How does a small helical protein cover a greasy patch while satisfying the polar groups around it? That is the problem posed by this AbiV family abortive infection protein from Dyadobacter, where helices rich in leucine, isoleucine and phenylalanine meet a loop bearing acidic side chains.

Target sequence: MSENYDVKFYEEGFIACLENSVSLLKIAKISAENKEFGIAMSLAILSAEEGIKGFICMARKMNPDYPVEDFEALFESHKVKHRHIKEIISNLEFSVSILTNIFRVISSGFEKLSVPDSDGSNAPNPPSLIKLNEPNEFVKKLIKWSDTADQEKQRGFYVHKNNNRWYSPQQIKKQKYLEAHDYACYLIDVMKAFKKGNLEGFFHLVYQIKPDY

Starting binder, a 70-residue minibinder: MEELIERLAKLIARYFMNGLGLSPLKRRKGSEEDEERERRIEKRLKKLAREIREVVREMAEELERERRRR

A model of the two together, with the target as the first chain:
């Protein structure tokens, strides 16, 4: 529970998860360069899972009330870990509304810099503020991907059968790897932005979430 | 200016993580403990919003001083 560990412990967990996530993705890329797209896809999924674990460590560092039902299971139980990871990823669907609130707060701080305008022809509003109310399509795709990621991870390692047909990891196409790679990269980028405390990193997160800005 | 940008980024990160913590609590049938967590998070968000507005106001004043020096 949140009172069991101090901020330094969560910071250490965050750093360890980020480093491992980056390392797994590097090996995934090497595997893909050797045309082993099944293995590469599965390693990218493992990288994303480590990214989510790192994200939770950072969340607990910054919010002592962040609800994680079983923090220990994220690191000790594979079966329970995956259910928790799916739940955690689904919470990102609220990221757009939270970012919208942040930009509204920021905008209210700049009100004196806005040139008052009697006809509404003032300088254009920043495009990102206007567009933040739209659904986050990348996060929606990430949530949907998380529903099947555990099964897909196994498909990259093991032969299976379904409907009287055999399926092999050797049949997995490059595109399946690229999808997993993109999700792992996104999670790594989010962790790096939080680690650096860099405003550009947070806007990069927003642009990746809404490609129109 | 760089110190203000760094402060703002750290405040944004804390605001984000506190806001993200509300969504699971609002989805659950809340216990009294969950309702207390929600109240603590909401109080924290209000404080962070005030801090963000103050940093932004300081940045705005610095930008205006730089503009006048041209």
């Amino acid at each position: 529970m949140s009172e069991n560990y101090d901020v330094k412990f969560y910071e250490e967990g965050f750093i360890a998860c980020l480093e491992n996530s980056v390392s797994l993705l590097k090996i995934a890329k090497i595997s893909a360069e050797n045309k082993e797209f099944g293995i590469a896809m599965s390693l990218a999924i493992l990288s994303a899972e480590e990214g989510i674990k790192g994200f939770i460590c950072m969340a607990r560092k910054m919010n002592p009330d962040y609800p994680v039902e079983d923090f220990e299971a994220l690191f000790e139980s594979h079966k329970v870990k995956h259910r928790h990871i799916k739940e955690i990823i689904s919470n990102l669907e609220f990221s757009v509304s939270i970012l919208t609130n942040i930009f509204r707060v920021i905008s209210s701080g700049f009100e004196k810099l806005s040139v008052p305008d009697s006809d509404g022809s003032n300088a254009p509003n920043p495009p990102s503020l206007i567009k933040l109310n739209e659904p986050n399509e990348f996060v929606k795709k990430l949530i949907k991907w998380s529903d099947t990621a555990d099964q897909e991870k196994q498909r990259g390692f093991y032969v299976h059968k379904n409907n009287n047909r055999w399926y092999s990891p050797q049949q997995i196409k490059k595109q399946k790897y690229l999808e997993a790679h993109d999700y792992a990269c996104y999670l790594i980028d989010v962790m790096k932005a939080f680690k650096k405390g860099n405003l550009e990193g947070f806007f990069h997160l927003v642009y990746q979430i809404k490609p129109d800005y | 200016m760089e110190e203000l940008i760094e402060r703002l980024a750290k405040l944004i990160a804390r605001y984000f993580m506190n806001g993200l913590g509300l969504s699971p609590l609002k989805r659950r049938k809340g216990s009294e403990e969950d309702e207390e967590r929600e109240r603590r998070i909401e109080k924290r968000l209000k404080k962070l919003a005030r801090e963000i507005r103050e940093v932004v106001r300081e940045m705005a004043e610095e930008l205006e001083r730089e503009r006048r020096r041209r």

All structures and binding outcomes here are computed, not measured. Each mutant is compared with the parent, the best design so far.

## Asn18 and Ile41

Q: What do N18D in the binder's first helix and I41L in its second do together?

A: The mutant badly underperforms in silico. In the parent, Asn18 hydrogen-bonds to the backbone of target Met62, and Ile41 lies against target Asn63 and Asp65. The mutant cannot be placed reliably. Aspartate lacks the amide hydrogen donor, a plausible cause, though Leu41 may contribute.

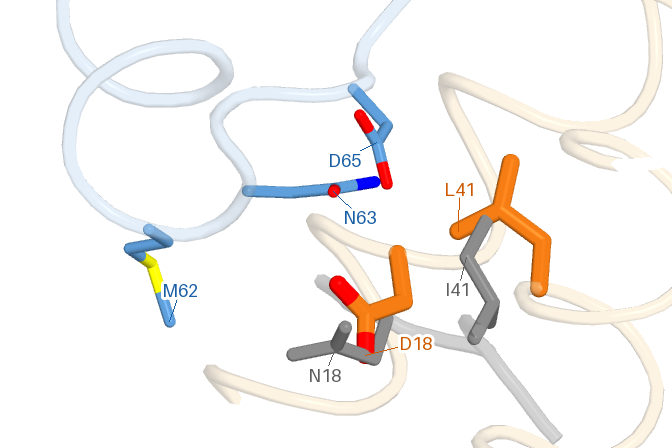
N18D and I41L near target Met62, Asn63 and Asp65, with old side chains gray, new ones orange and target residues blue. Throughout, dashed lines are the polar contacts of just the one model drawn; only those that persist from model to model count as bonds in the text.

## Ala13 and Arg40

Q: How about A13D in helix 1 with R40N in helix 2?

A: The pair is predicted to be severely deleterious, leaving no trustworthy pose. Ala13 nestles against target Met62, Phe194 and Phe202, while Arg40 forms a salt bridge with target Asp65. Burying a carboxylate and removing that bridge could each be costly.

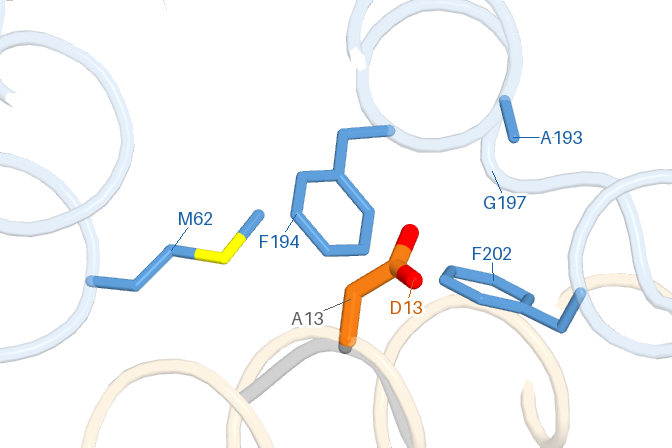
A13D laid onto the parent's pose, near target Met62, Phe194 and Phe202.

## Pro24 and Glu42

Q: What follows from P24I in helix 1 and E42R in helix 2?

A: The modelled interaction gets stronger, and this mutant becomes the parent. Pro24 touches target Pro67 and Asn91; isoleucine keeps both and adds Tyr66 and Glu87. Position 42 has no persistent partner before or after. Broader packing at 24 is the likelier explanation, though neither swap is tested alone.

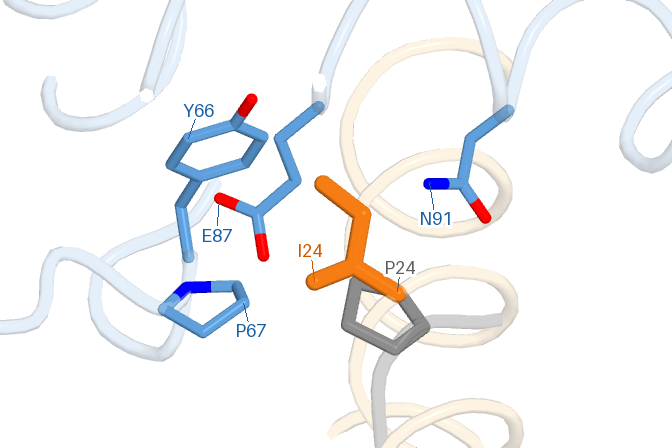
P24I beside target Tyr66, Pro67, Glu87 and Asn91.

## Ala13 and Arg40 again

Q: Suppose these positions take hydrophobic swaps, A13V and R40I?

A: This mutant ranks far lower. Val13 still meets target Met62 and Phe194 and reaches Phe202, but Ile40 only grazes target Asp65, losing the salt bridge. The binder moves, and Met17 and Asn18 lose their hydrogen bonds to target Asn63 and Met62. Crowding at 13, lost charge at 40, or both may be responsible.

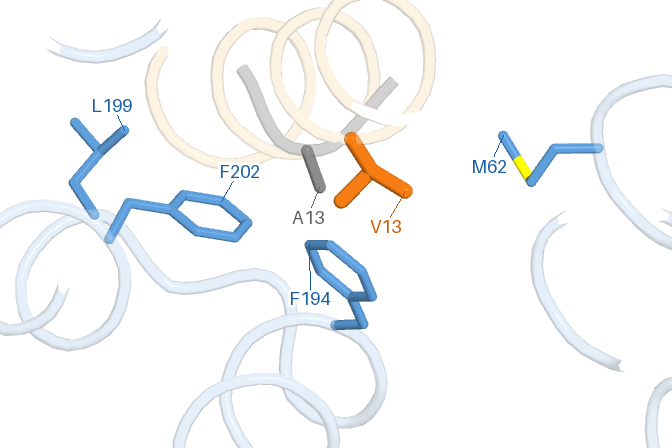
A13V among target Met62, Phe194, Leu199 and Phe202.

## Ile12 and Phe16

Q: How does helix 1 respond to I12V and F16P?

A: The swaps are predicted to be neutral, so the parent stays. In a shifted pose, Val12 keeps target Leu199 and adds Ile102 and Phe202. Pro16 retains phenylalanine's target partners Leu99 and Phe194, exchanging Phe202 for Ile98. Both remain nonpolar, which may help, but the contacts do not explain why a helix-disrupting proline is tolerated.

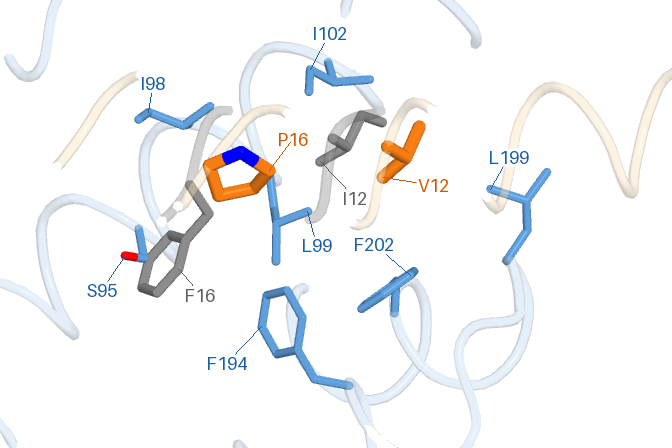
F16P and I12V near target Ile98, Leu99, Ile102, Phe194, Leu199 and Phe202.

## Gly19 and Ser23

Q: What happens with G19E and S23Q, both in helix 1?

A: The ranking is essentially unchanged, and neither swap is kept. Glu19 rests on target Ile98, which glycine only brushes. Gln23 gives up serine's hydrogen bond to target Asn91 and leans on Phe94 instead. The added packing may roughly offset the lost bond.

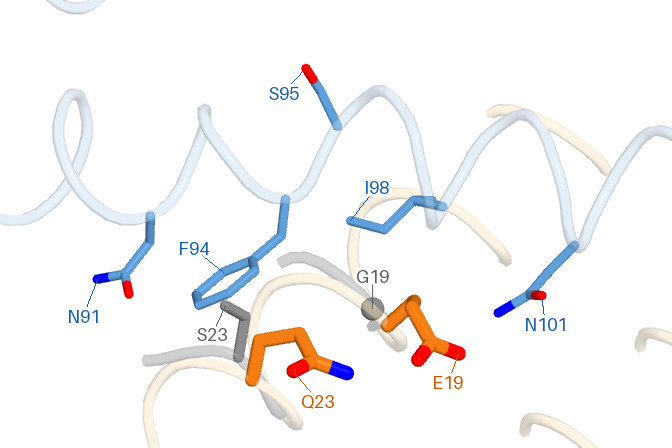
S23Q and G19E near target Asn91, Phe94 and Ile98.

## Gly21 and Arg57

Q: And G21A in helix 1 with R57I in helix 2?

A: The modelled interaction gets weaker. Gly21 skims target Asn63, Tyr66 and Pro67, whereas alanine presses on Tyr66. Binder Met17 and Asn18 lose their backbone-mediated hydrogen bonds, although Asn18 finds another to target Asn63. Position 57 loses only a glancing touch with target Leu113. Perhaps even a methyl group at 21 pushes the target's loop away.

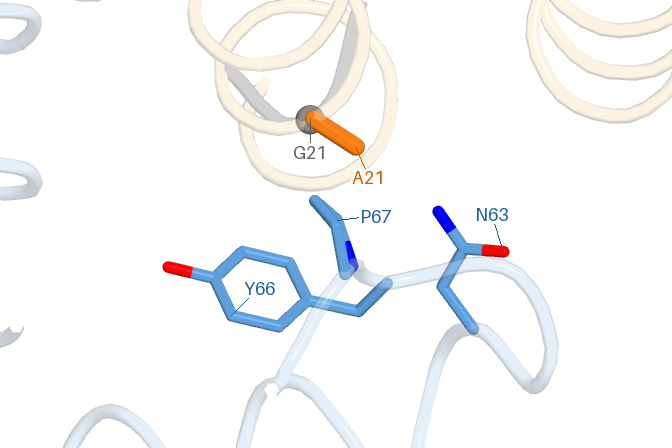
G21A beside target Asn63, Tyr66 and Pro67.

## Asn18 and Ile24

Q: Where do the helix 1 swaps N18E and I24V leave us?

A: The mutant underperforms in silico. Glu18 hydrogen-bonds to target Asn63 instead of the Met62 backbone, and the shorter Val24 no longer reaches target Tyr66. The pose changes, and binder Met17 loses its hydrogen bond. Either swap could matter, but both acids tried at 18 appear in poorer mutants, suggesting a preference for the amide.

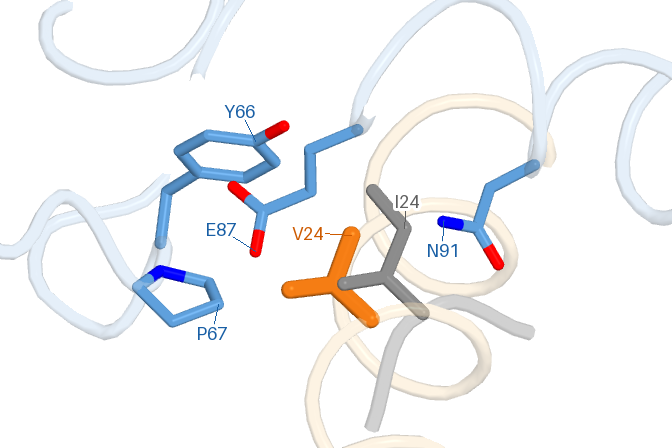
I24V near target Tyr66, Pro67, Glu87 and Asn91.

## Leu20 and Arg37

Q: What comes of L20V in helix 1 and R37E in helix 2?

A: It ranks far below the parent, with no dependable placement on the target. Leu20 normally sits against target Phe55, Tyr66 and Asn91, and Arg37 against target Asp65. Valine may underfill its space, while glutamate could be repelled by the aspartate.

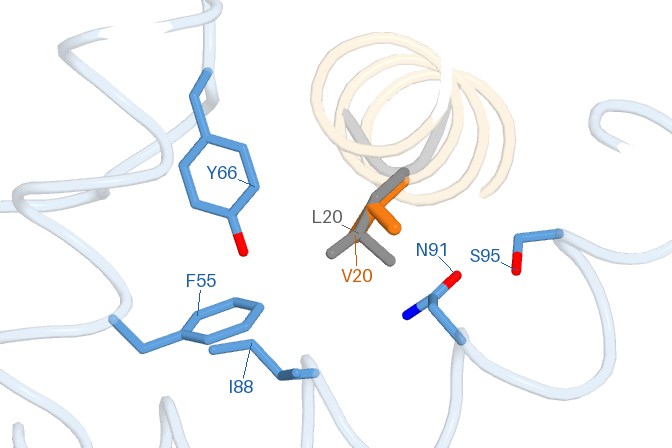
L20V laid onto the parent's pose, near target Phe55, Tyr66 and Asn91.

## Phe16 and Arg44

Q: What if helix 1 takes F16R and helix 2 takes R44E?

A: The modelled interaction becomes much weaker. Arg16 abandons phenylalanine's hydrophobic target partners, Leu99, Phe194 and Phe202, for Asn91, Phe94 and Ser95. Glu44 loses arginine's hydrogen bond to target Asn63 and salt bridge to Asp65. The displaced binder also brings its Arg37 near target Arg60. Both new charges seem mismatched to their surroundings.

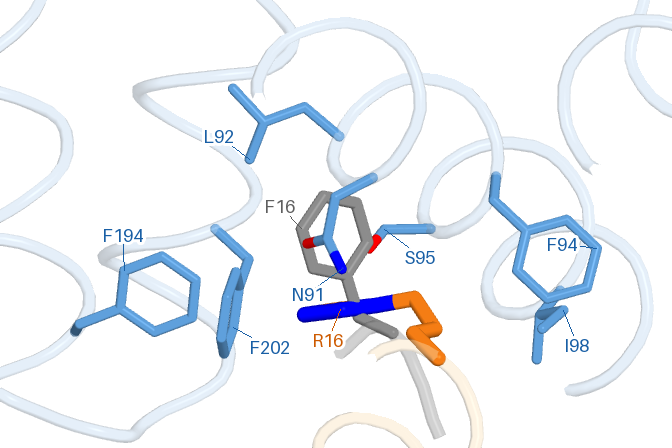
F16R among target Asn91, Phe94, Ser95, Phe194 and Phe202.

## Arg27 and Arg57

Q: How do R27E in helix 1 and R57Q in helix 2 fare?

A: They make no appreciable difference in silico, and the parent stands. Arg27 lies on target Phe94; glutamate instead hydrogen-bonds to target Asn91, while binder Ser23 picks up Phe94. Gln57 loses arginine's faint contact with target Leu113. Neither arginine appears essential.

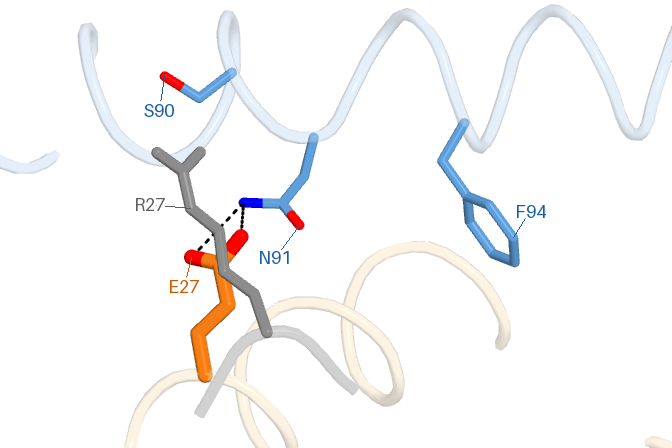
R27E near target Ser90, Asn91 and Phe94.

## Gly21 and Arg27

Q: What about two leucines in helix 1, G21L and R27L?

A: The prediction is strongly deleterious, and no credible complex emerges. The parent's Gly21 lies close to target Tyr66, and its Arg27 touches target Phe94. Since 27 tolerates glutamate and the Ala21 mutant also ranks lower, crowding at 21 is the main suspect, without clearing Leu27.

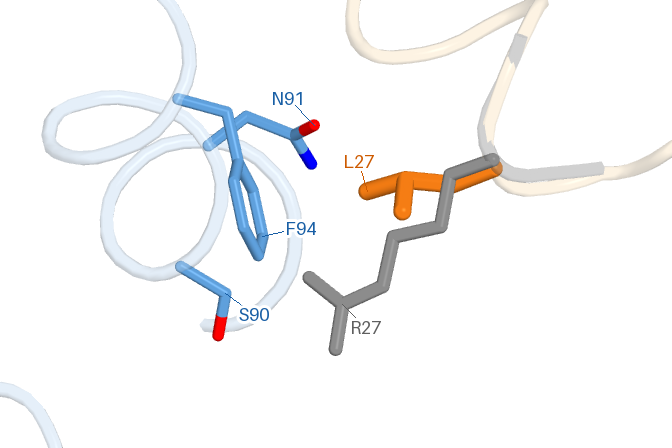
R27L laid onto the parent's pose, near target Ser90, Asn91 and Phe94.

## Leu20 and Arg28

Q: How does L20V behave alongside R28G, also in helix 1?

A: The mutant ranks lower. Val20 keeps target Tyr66 and Asn91 but misses Phe55, Gly28 forfeits the salt bridge to target Glu87, and the binder shifts. Both losses may count. This decline is milder than with L20V and R37E, hinting that Glu37 adds to that earlier penalty.

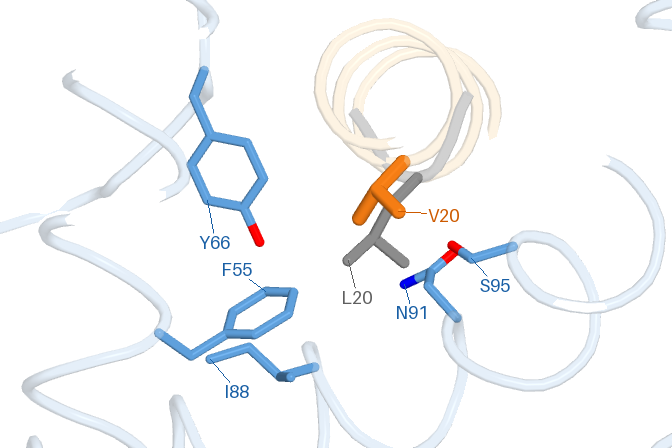
L20V near target Phe55, Tyr66 and Asn91.

## Ser23 and Glu35

Q: What do S23R in helix 1 and E35R in helix 2 bring?

A: This mutant outperforms the parent in silico and replaces it. Like serine, Arg23 hydrogen-bonds to target Asn91, but its long chain also packs against Asn91 and Phe94. Binder Arg27 trades Phe94 for a hydrogen bond to Asn91. Position 35 has no lasting contact either way. Arg23 probably helps by combining bonding and packing, although the added positive charge at 35 could contribute.

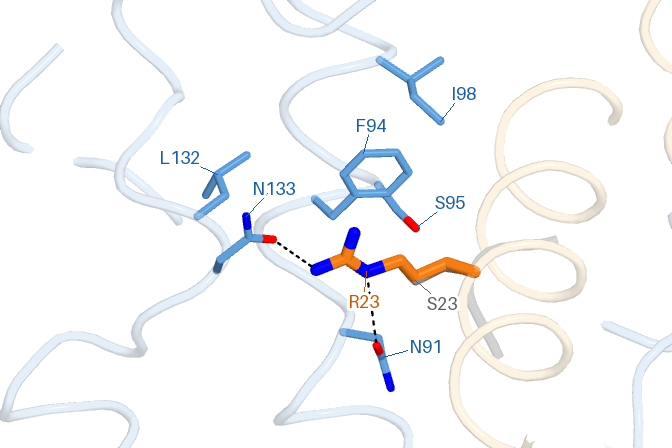
S23R beside target Asn91, Phe94 and Ser95.

## Met17 and Arg40

Q: What is the effect of M17R in helix 1 with R40I in helix 2?

A: The design ranks much lower, and its pose is unresolved. Met17 fits among target Phe55, Met58, Ala59, Met62 and Phe194, an unpromising home for a charge. Ile40 cannot form arginine's salt bridge to target Asp65. Every mutant lacking Arg40 fares badly, but each also alters a hydrophobic contact, so the causes remain entangled.

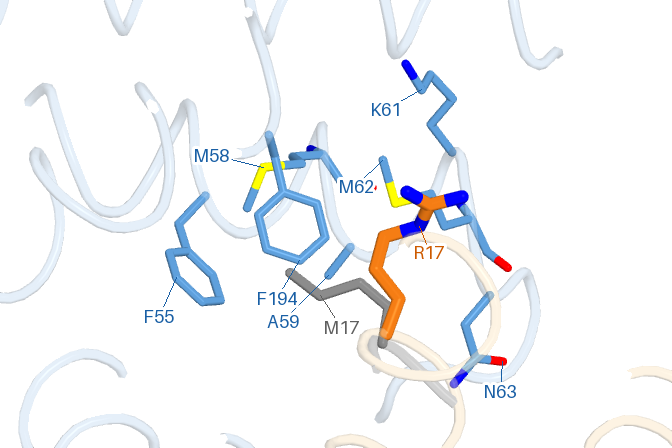
M17R laid onto the parent's pose, among target Phe55, Met58, Ala59, Met62 and Phe194.

## What the target wants

The best design carries P24I, E42R, S23R and E35R. It ranks higher than the starting binder, and its interface is predicted with confidence.

Final sequence: MEELIERLAKLIARYFMNGLGLRILKRRKGSEEDRERERRIRKRLKKLAREIREVVREMAEELERERRRR

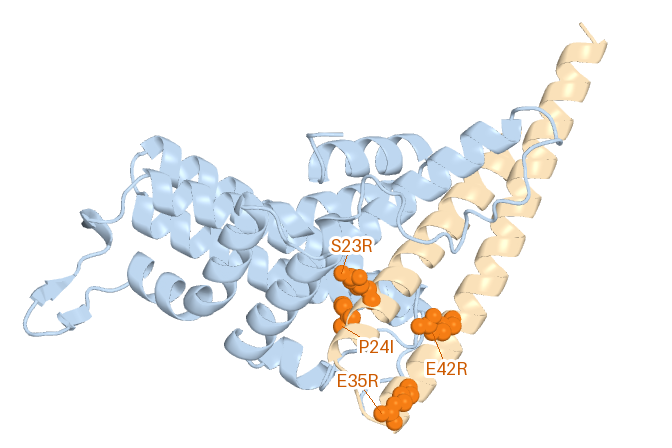
The final complex, with the target pale blue, the binder pale orange and side chains that differ from the start as orange spheres.

The predictions, all drawn from paired swaps, favor a nonpolar face on helix 1. Binder Ile12, a small Ala13, Phe16, Met17 and a full-length Leu20 cover the patch around target Phe55, Met62, Leu99, Phe194 and Phe202, with some latitude at 12 and 16. Ile24 extends this packing to target Tyr66.

At the rim, they favor an amide at binder 18 for the target's Met62 backbone, glycine at 21, and arginine at 23 to engage target Asn91 and Phe94. Binder Arg28 pairs with target Glu87, while Arg37, Arg40 and Arg44 gather around target Asp65. Binder positions 19, 27 and 57 look more forgiving.

The models argue against charges at binder 13, 16 or 17, added bulk at 13 or 21, shorter side chains at 20 or 24, acids at 18, and removing or reversing the positive charges that face target Asp65.